# Side-chain swaps in a minibinder against resistin-like beta

The target was resistin-like beta, a secreted mammalian protein; the sequence used may represent only part of it.

Target sequence: MKSSRTLTSYKMKHTSCLLIFISLLQLMTPGSSQCSLDSVVNKRIQEALKEYKPSIPTKTFSCVSITSSGRLSSCPAGMVVTGCACGNACGSWDVRGTTTCHCQCSKIGWTTARCCHLA

The starting binder was a minibinder of 85 residues in four helices.

Starting sequence: SLERAMRERLKLIEKATSSPEMAKFLQRIAIRASKAIMRGDAKGVGRLERRVRRAIRRTKDSRDRRAARVMFMALRVVRVLLENQ

Co-folded model of the target and the binder:
């Protein structure tokens, strides 16, 4: 039978993921900036690590913006799209597959993909 | 507490959306996601992520679309975290 310490450690990791989820939903508040997504995620990761011994290397949730001319922008291999931005004030976009932003308005000069990975 | 924080977010979803249908949809997604996260069920979170992406494509209201996009991003981030545990 595994010790209660193992079960507590497992639950604490899932609890940390839940705290991150709840914290990210706060971004629904009108006027909130979307550019702080990676900051919020990393803050919650750091808070979770204070509850563990820091004997294991810490990964961070690292994001970059990739801007391309036209209607498409793609993330590098190993990254996922977490959001898209479109020129010409276009609010209509979708994600093709896991890696590509597609801006859907008719006159788009540029598309930006917000690309993230654990590093 | 996590329960109180979740209840506050369910109320925020109502305030952040225009249509009652979108509010109920996102609230249901949030509840199902919290259960999947506590189980470590990355595939379940991924299914919810795809449902929200489809809802974004059908939504023309700017407030509803913004709220759904926040939910989509939150689900995707957590799915990635769960997959890398």
């Amino acid at each position: 039978m595994k010790s209660s310490r193992t079960l507590t450690s497992y639950k604490m990791k899932h609890t940390s993921c839940l705290l991150i989820f709840i914290s990210l939903l706060q971004l629904m508040t009108p006027g909130s900036s979307q550019c702080s997504l990676d900051s919020v995620v990393n803050k919650r990761i750091q808070e979770a690590l204070k509850e563990y011994k820091p004997s294991i290397p810490t990964k961070t949730f690292s994001c970059v913006s990739i801007t391309s001319s036209g209607r498409l922008s793609s993330c590098p291999a190993g990254m996922v799209v977490t959001g898209c931005a479109c020129g010409n004030a276009c609010g209509s976009w979708d994600v093709r597959g896991t890696t590509t932003c597609h801006c859907q308005c008719s006159k788009i000069g540029w598309t930006t993909a917000r690309c993230c990975h654990l590093a | 507490s996590l329960e109180r924080a979740m209840r506050e977010r369910l109320k925020l979803i109502e305030k952040a959306t225009s249509s009652p249908e979108m509010a109920k949809f996102l609230q249901r997604i949030a509840i199902r996601a919290s259960k999947a996260i506590m189980r470590g069920d990355a595939k379940g979170v991924g299914r919810l992520e795809r449902r929200v992406r489809r809802a974004i494509r059908r939504t023309k209201d700017s407030r509803d679309r913004r709220a759904a996009r926040v939910m989509f991003m939150a689900l995707r981030v957590v799915r990635v975290l769960l997959e890398n545990q």

The site on the target combined a largely hydrophobic helical stretch, from Lys13 to Met28, with neighbouring strands and loops that included Val80 to Thr82 and Gly91 to Thr98. All structures and binding effects here were computed, and confirming them would take experiments. Each variant was made from the running best, initially the starting design.

## 1. R69Q

R69Q in helix 4 gave a predicted better binder than the starting design. Like arginine, glutamine hydrogen-bonded to the backbone of target Gly91 and lay against Trp93, so its own contacts did not explain the gain. Elsewhere, binder Arg65 reached target Ser92 and binder Gln85 bonded to target His14, while binder Val77 left target Leu37. The swap was carried forward.

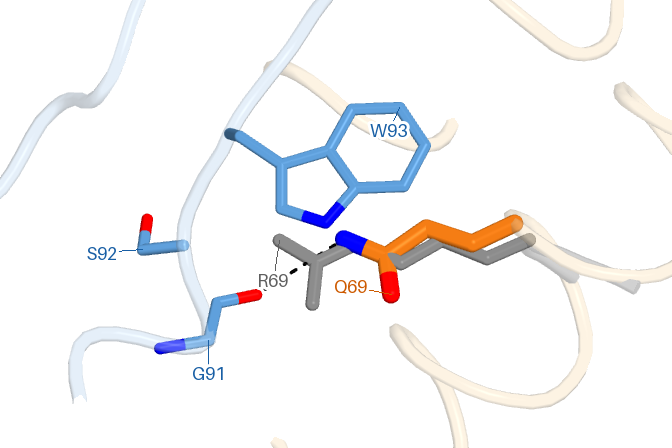
R69Q, with the old side chain in gray, the new one in orange, and target Gly91, Ser92 and Trp93 in blue. Dashes in these pictures mark polar contacts in a single prediction; the text counts only contacts that most of the models share.

## 2. I13V

I13V in helix 1 did not appreciably move predicted binding. Both side chains rested on target Met28, which suggested that the extra carbon of isoleucine added little there. The running best kept Ile13.

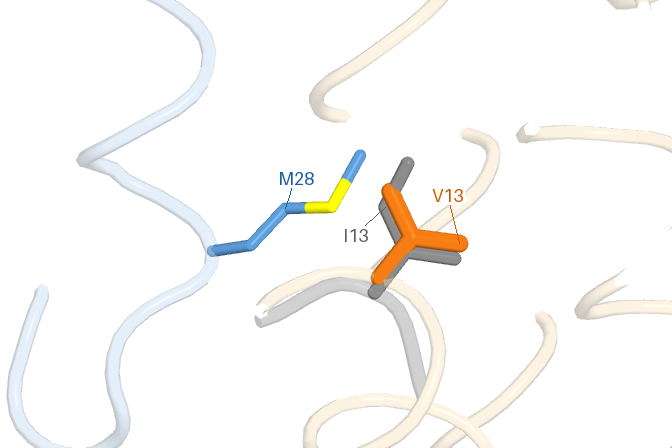
I13V beside target Met28.

## 3. R65Y

The computed affinity of the R65Y variant came out behind the running best. In helix 4, Arg65 had lain against target Ser92, whereas tyrosine only grazed Cys84 and Trp93. Binder Arg53 and Ile56 gained contact with target Trp93, but links to target Ile22, Asp94 and Gly97 were lost. The large ring may have fitted this loop poorly, and it was dropped.

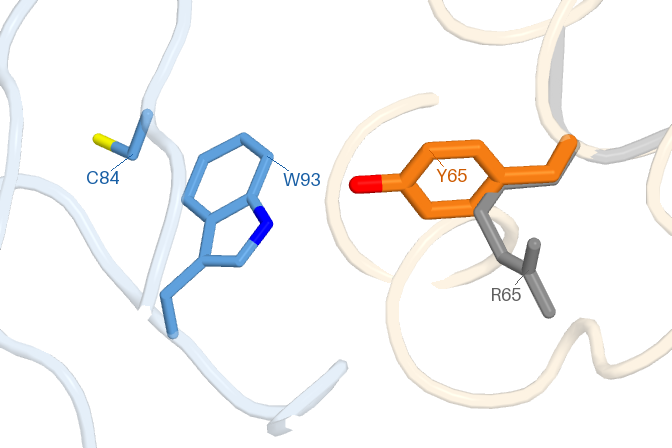
R65Y near target Cys84 and Trp93, with the old binder laid onto the new pose.

## 4. L26F and R76D

Versus the running best, L26F with R76D was predicted to bind worse. Binder position 26, in helix 2, made no lasting target contact either way. In helix 4, aspartate still touched target Val80 and Thr98 but lacked arginine's hydrogen bonds to the backbone of Val81, Gly97 and Thr98. A short carboxylate cannot donate to backbone carbonyls, a plausible cause, although neither swap was tested alone.

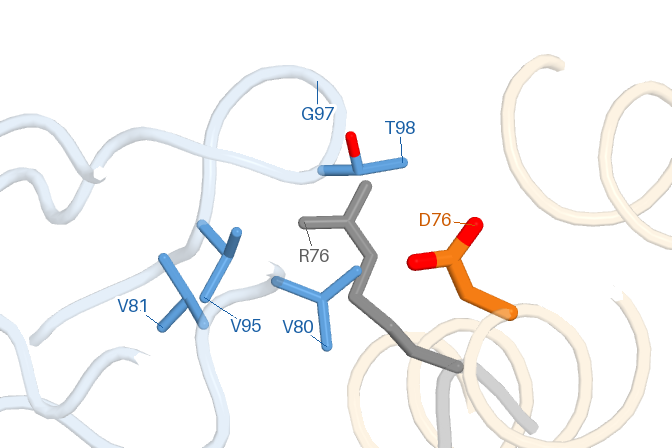
R76D among target Val80, Val81, Val95, Gly97 and Thr98.

## 5. M73Y

M73Y in helix 4 was expected to make a poorer binder than the running best. Tyrosine retained methionine's contacts with target Leu37 and Thr82, added Val41 and Gly83, and bonded to the Thr82 backbone. However, binder Arg65, Gln69 and Arg76 lost their respective links to target Ser92, Gly91 and Gly97. Accommodating the ring seemed to cost more than it gained.

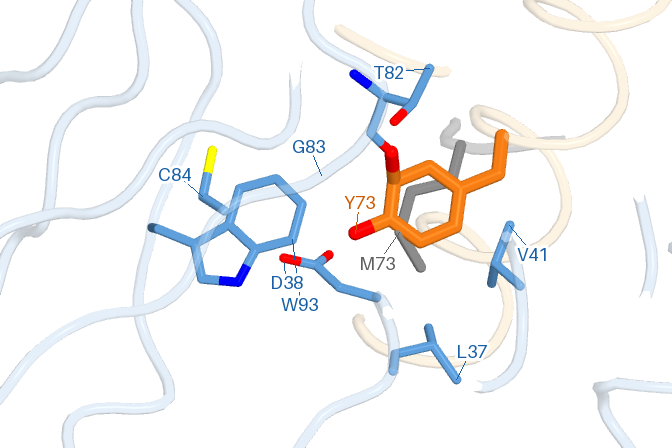
M73Y with target Leu37, Val41, Thr82, Gly83 and their neighbours.

## 6. V77E

V77E in helix 4 impaired modelled binding. Valine had nestled among target Leu24, Val41 and Phe61, of which glutamate kept only Leu24. Contacts from binder Arg53, Arg57 and Arg65 also disappeared. Placing a charge in such nonpolar surroundings was probably costly, since it must give up water with little in return.

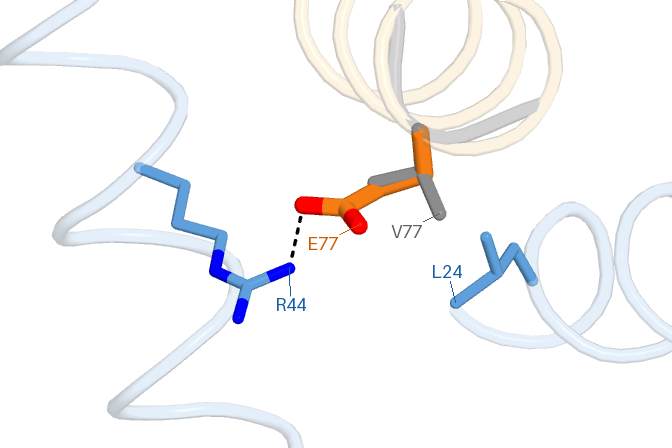
V77E near target Leu24 and Arg44, with the old binder laid onto the new pose.

## 7. I56E and V80I

With I56E and V80I together, predicted affinity fell behind the running best. Ile56 in helix 3 had brushed target Trp93 and Asp94, while glutamate found no stable partner. Binder residue 80, in helix 4, met the target's own Val80 before and after. Other binder contacts with target Gly91, Ser92 and Asp94 were lost, but the effect could not be assigned to either swap.

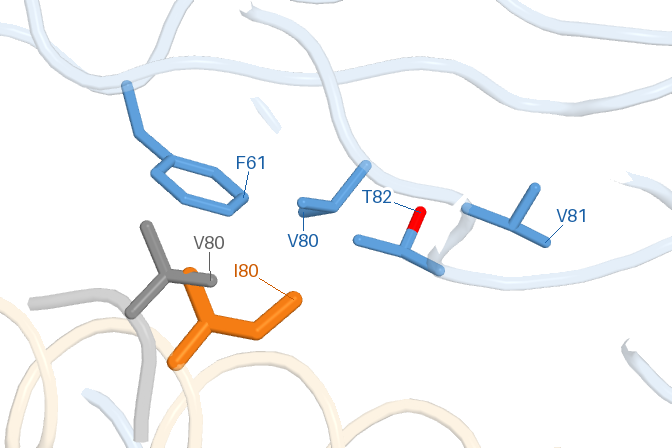
Binder V80I against target Phe61, Val80, Val81 and Thr82.

## 8. M73F

Compared with the running best, M73F bound worse in the prediction. Phenylalanine kept target Thr82 but left Leu37 for Val81, Gly83, Trp93 and Val95. As with tyrosine, binder Arg65 lost target Ser92 and binder Gln69 lost its bond to target Gly91. The repetition suggested that a rigid ring here disturbed the nearby loop contacts, whereas flexible methionine allowed them.

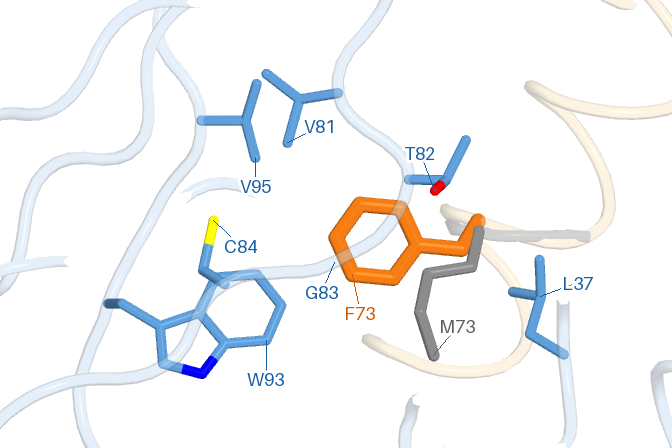
M73F with target Leu37, Val81 to Cys84, Trp93 and Val95.

## 9. R53Q

R53Q in helix 3 was expected to make a better binder than the running best. Glutamine preserved arginine's contact with target Val95 and its hydrogen bond to the Gly97 backbone, and added a bond to the Val95 backbone. An amide can both donate and accept, which may have suited this strand edge. Binder Arg66 and Gln85 lost bonds to target Ser32 and His14, respectively. The swap joined R69Q in the running best.

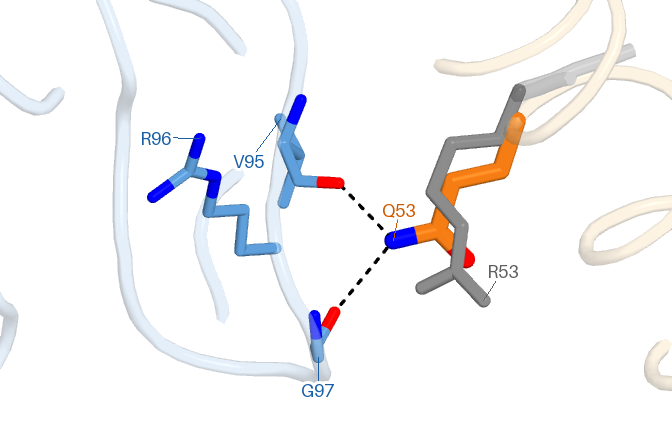
R53Q alongside target Val95, Arg96 and Gly97.

## 10. Q69R and M73R

Q69R with M73R severely impaired predicted binding. Binder Gln69 by now bonded to the backbone of target Gly91 and Trp93, and reverting to arginine removed the Trp93 bond. Binder Arg73 kept target Leu37 and formed hydrogen bonds with Gln34 and Thr82, but links to target Ser92, Asp94 and Gly97 were lost elsewhere. Undoing an earlier gain and putting a charge beside a leucine may both have contributed.

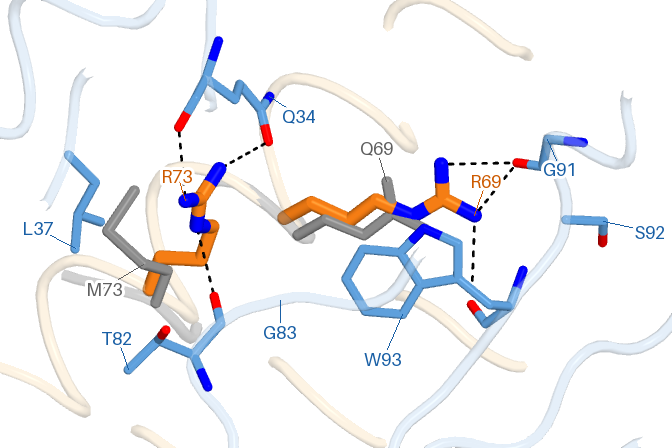
M73R and Q69R with target Gln34, Leu37, Thr82 and Gly91 to Trp93.

## 11. R65H

The computed affinity of the R65H variant came out about even with the running best. Histidine stayed against target Ser92 and exchanged arginine's backbone bond at Gly91 for one at Trp93, while binder Met73 also reached that tryptophan. Unlike tyrosine, histidine seemed able to maintain a polar hold on the loop. Arg65 was retained.

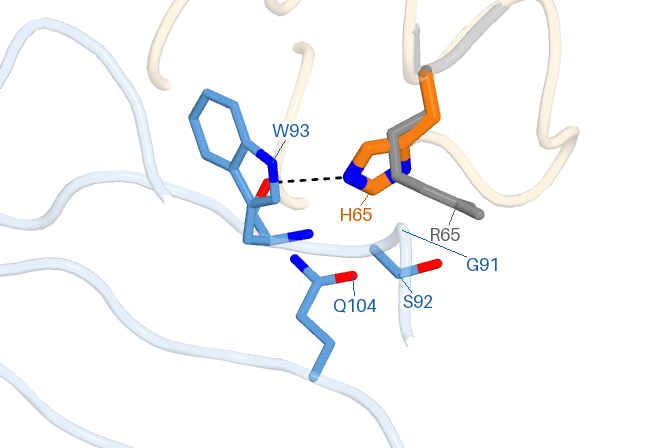
R65H near target Gly91, Ser92, Trp93 and Gln104.

## 12. L2W and V78R

Versus the running best, L2W with V78R was predicted to bind far worse. Leu2 in helix 1 had touched target Leu19, and Val78 in helix 4 had touched target Phe21; neither replacement held a steady contact. The binder shifted, with helix 1 losing contacts at target Ile22 and binder Arg57 gaining a salt bridge to target Asp94. A charge facing the hydrophobic helix was a plausible culprit, though the tryptophan could not be excluded.

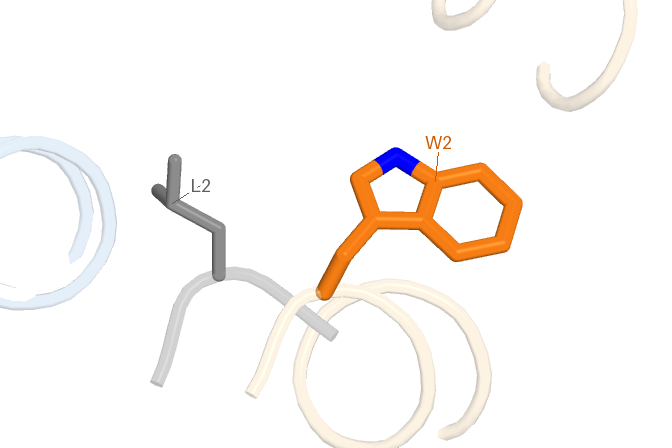
L2W, with the old binder laid onto the new pose and no target residue near enough to draw.

## 13. L12T and V80Q

L12T with V80Q gave a predicted poorer binder than the running best. Leu12 in helix 1 had leaned on target Gln26 and Met28, which the shorter threonine only skimmed. Binder Gln80 still met target Val80, and binder Arg9 lost its bond to the backbone of target Ile22. Both swaps made a nonpolar contact residue polar, and either could have been responsible.

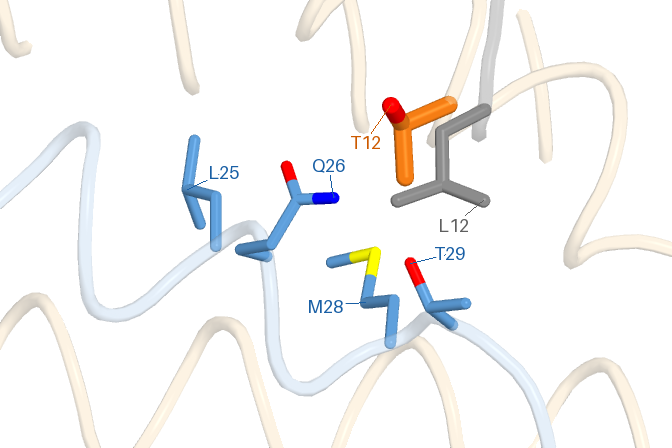
L12T beside target Leu25, Gln26, Met28 and Thr29.

## 14. L2P and M38N

L2P with M38N improved modelled binding. Proline gave up leucine's contact with target Leu19 and only brushed Leu18 and Ile22. In helix 2, asparagine kept the backbone hydrogen bond to target His14 but shed methionine's packing against His14 and Leu18. Meanwhile, binder Met6 regained target Phe21, and binder Arg66 regained its bond to target Ser32. Contacts at the swapped positions did not explain the gain, and both swaps were carried forward without separate credit.

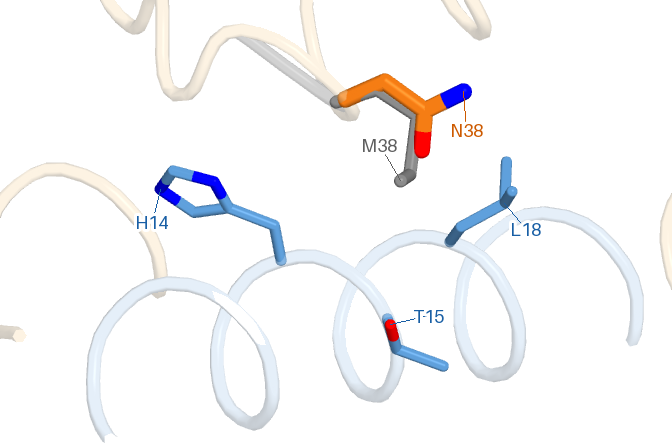
M38N beside target His14, Thr15 and Leu18.

## 15. Q69V

The predicted affinity of the Q69V variant came out far behind the running best. Valine still lay against target Trp93 but could not form glutamine's hydrogen bonds to the Gly91 and Trp93 backbone. Binder Gln53, Ile56 and Arg65 also lost contacts. This single swap suggested that the polar bonds of Gln69 helped seat the surrounding interface.

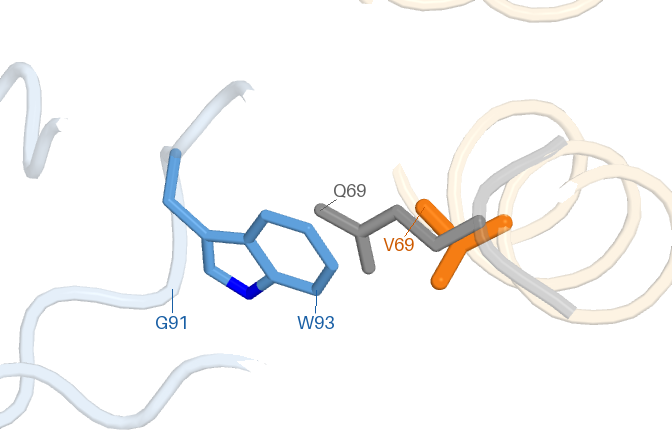
Q69V with target Gly91 and Trp93.

## 16. R9A and R76K

Against the running best, R9A with R76K was computed to bind worse. Arg9 in helix 1 had bonded to target Gln26 and the Ile22 backbone while lying along Leu25; alanine scarcely reached that helix. Binder Lys76 touched target Val80 and Val81 but made none of arginine's backbone bonds. Positive charge alone thus did not preserve those bonds, though each swap's share of the decline remained unknown.

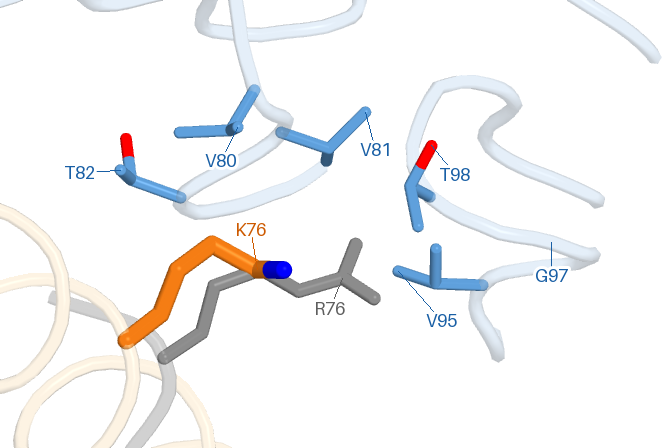
R76K among target Val80 to Thr82, Val95, Gly97 and Thr98.

## 17. I37S and R66I

I37S with R66I was expected to make a far poorer binder than the running best. Ile37 in helix 2 had covered target Cys17, Leu18 and Phe21, and Arg66 in helix 4 had bonded to the backbone of target Leu27, Met28 and Ser32. The variant could not be placed reliably, so its contacts were unknown. It may have lost its grip toward both ends of the target helix.

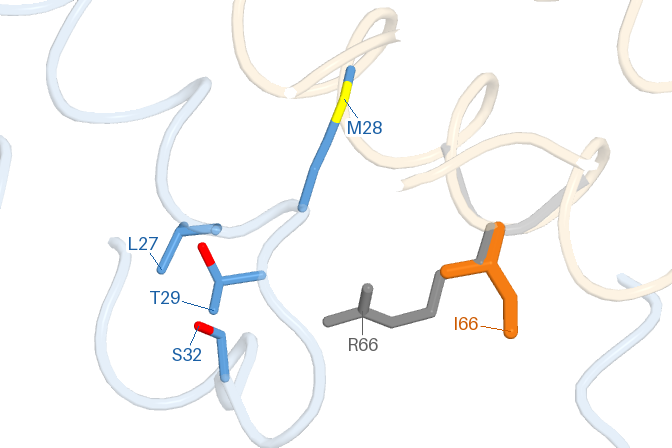
R66I near target Leu27, Met28, Thr29 and Ser32, with the variant laid onto the earlier design's pose.

## 18. A74L and L82V

A74L with L82V, both in helix 4, weakened predicted binding. Binder Leu74 kept alanine's contact with target Leu24 but traded Phe21 for Leu25, while binder residue 82 stayed on target Cys17. Binder Ala5 and Met6 lost target Ile22, and Met6 also moved from target Phe21 to Leu25. Despite new contacts at target Leu18 and Thr29, the bulk at position 74 may have crowded the helices, though it was not tested alone.

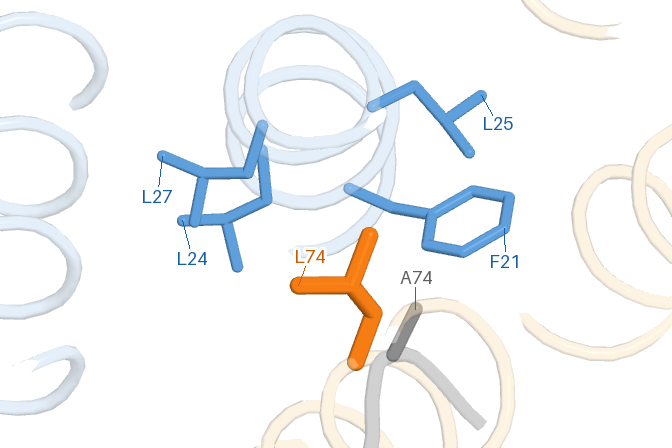
A74L against target Phe21, Leu24, Leu25 and Leu27.

## The overall best

The best design was variant 14, which carried L2P, M38N, R53Q and R69Q. It was predicted to bind far better than the start, with a confidently modelled interface.

Final sequence: SPERAMRERLKLIEKATSSPEMAKFLQRIAIRASKAINRGDAKGVGRLERRVQRAIRRTKDSRDRRAAQVMFMALRVVRVLLENQ

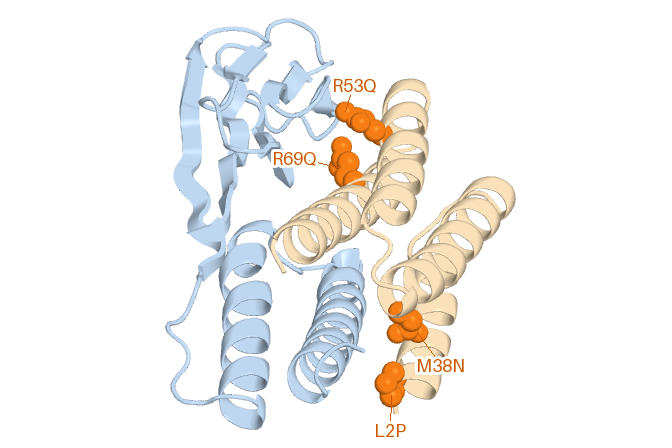
The final complex, with the target in pale blue, the binder in pale orange, and side chains that differ from the start as orange spheres.

## What this target wanted from a binder

On the target's helical face, the predictions favored closely fitting nonpolar side chains. Binder Met6, Ile37, Met71, Ala74 and Val78 surrounded target Phe21, binder Leu12 and Ile13 covered target Met28, and binder Val77 sat among target Leu24, Val41 and Phe61. Valine served about as well at binder position 13, and methionine was preferred to either aromatic tried at 73.

Along the strands and loops, the predictions favored side chains that hydrogen-bonded to the target backbone: glutamine at binder positions 53 and 69, and arginine or histidine at 65. Binder Arg76 did similar work, as did Arg9 and Arg66 at the target helix, although these were changed only in paired swaps. Binder Pro2 and Asn38 were likewise supported only as a pair.

The predictions argued against tyrosine at binder position 65, valine at 69, aromatic rings at 73 and glutamate at 77, and less directly against bulk at 74 or arginine at 73 and 78. A side chain that added contacts of its own could still lower predicted binding when its neighbours lost their hold on the target backbone.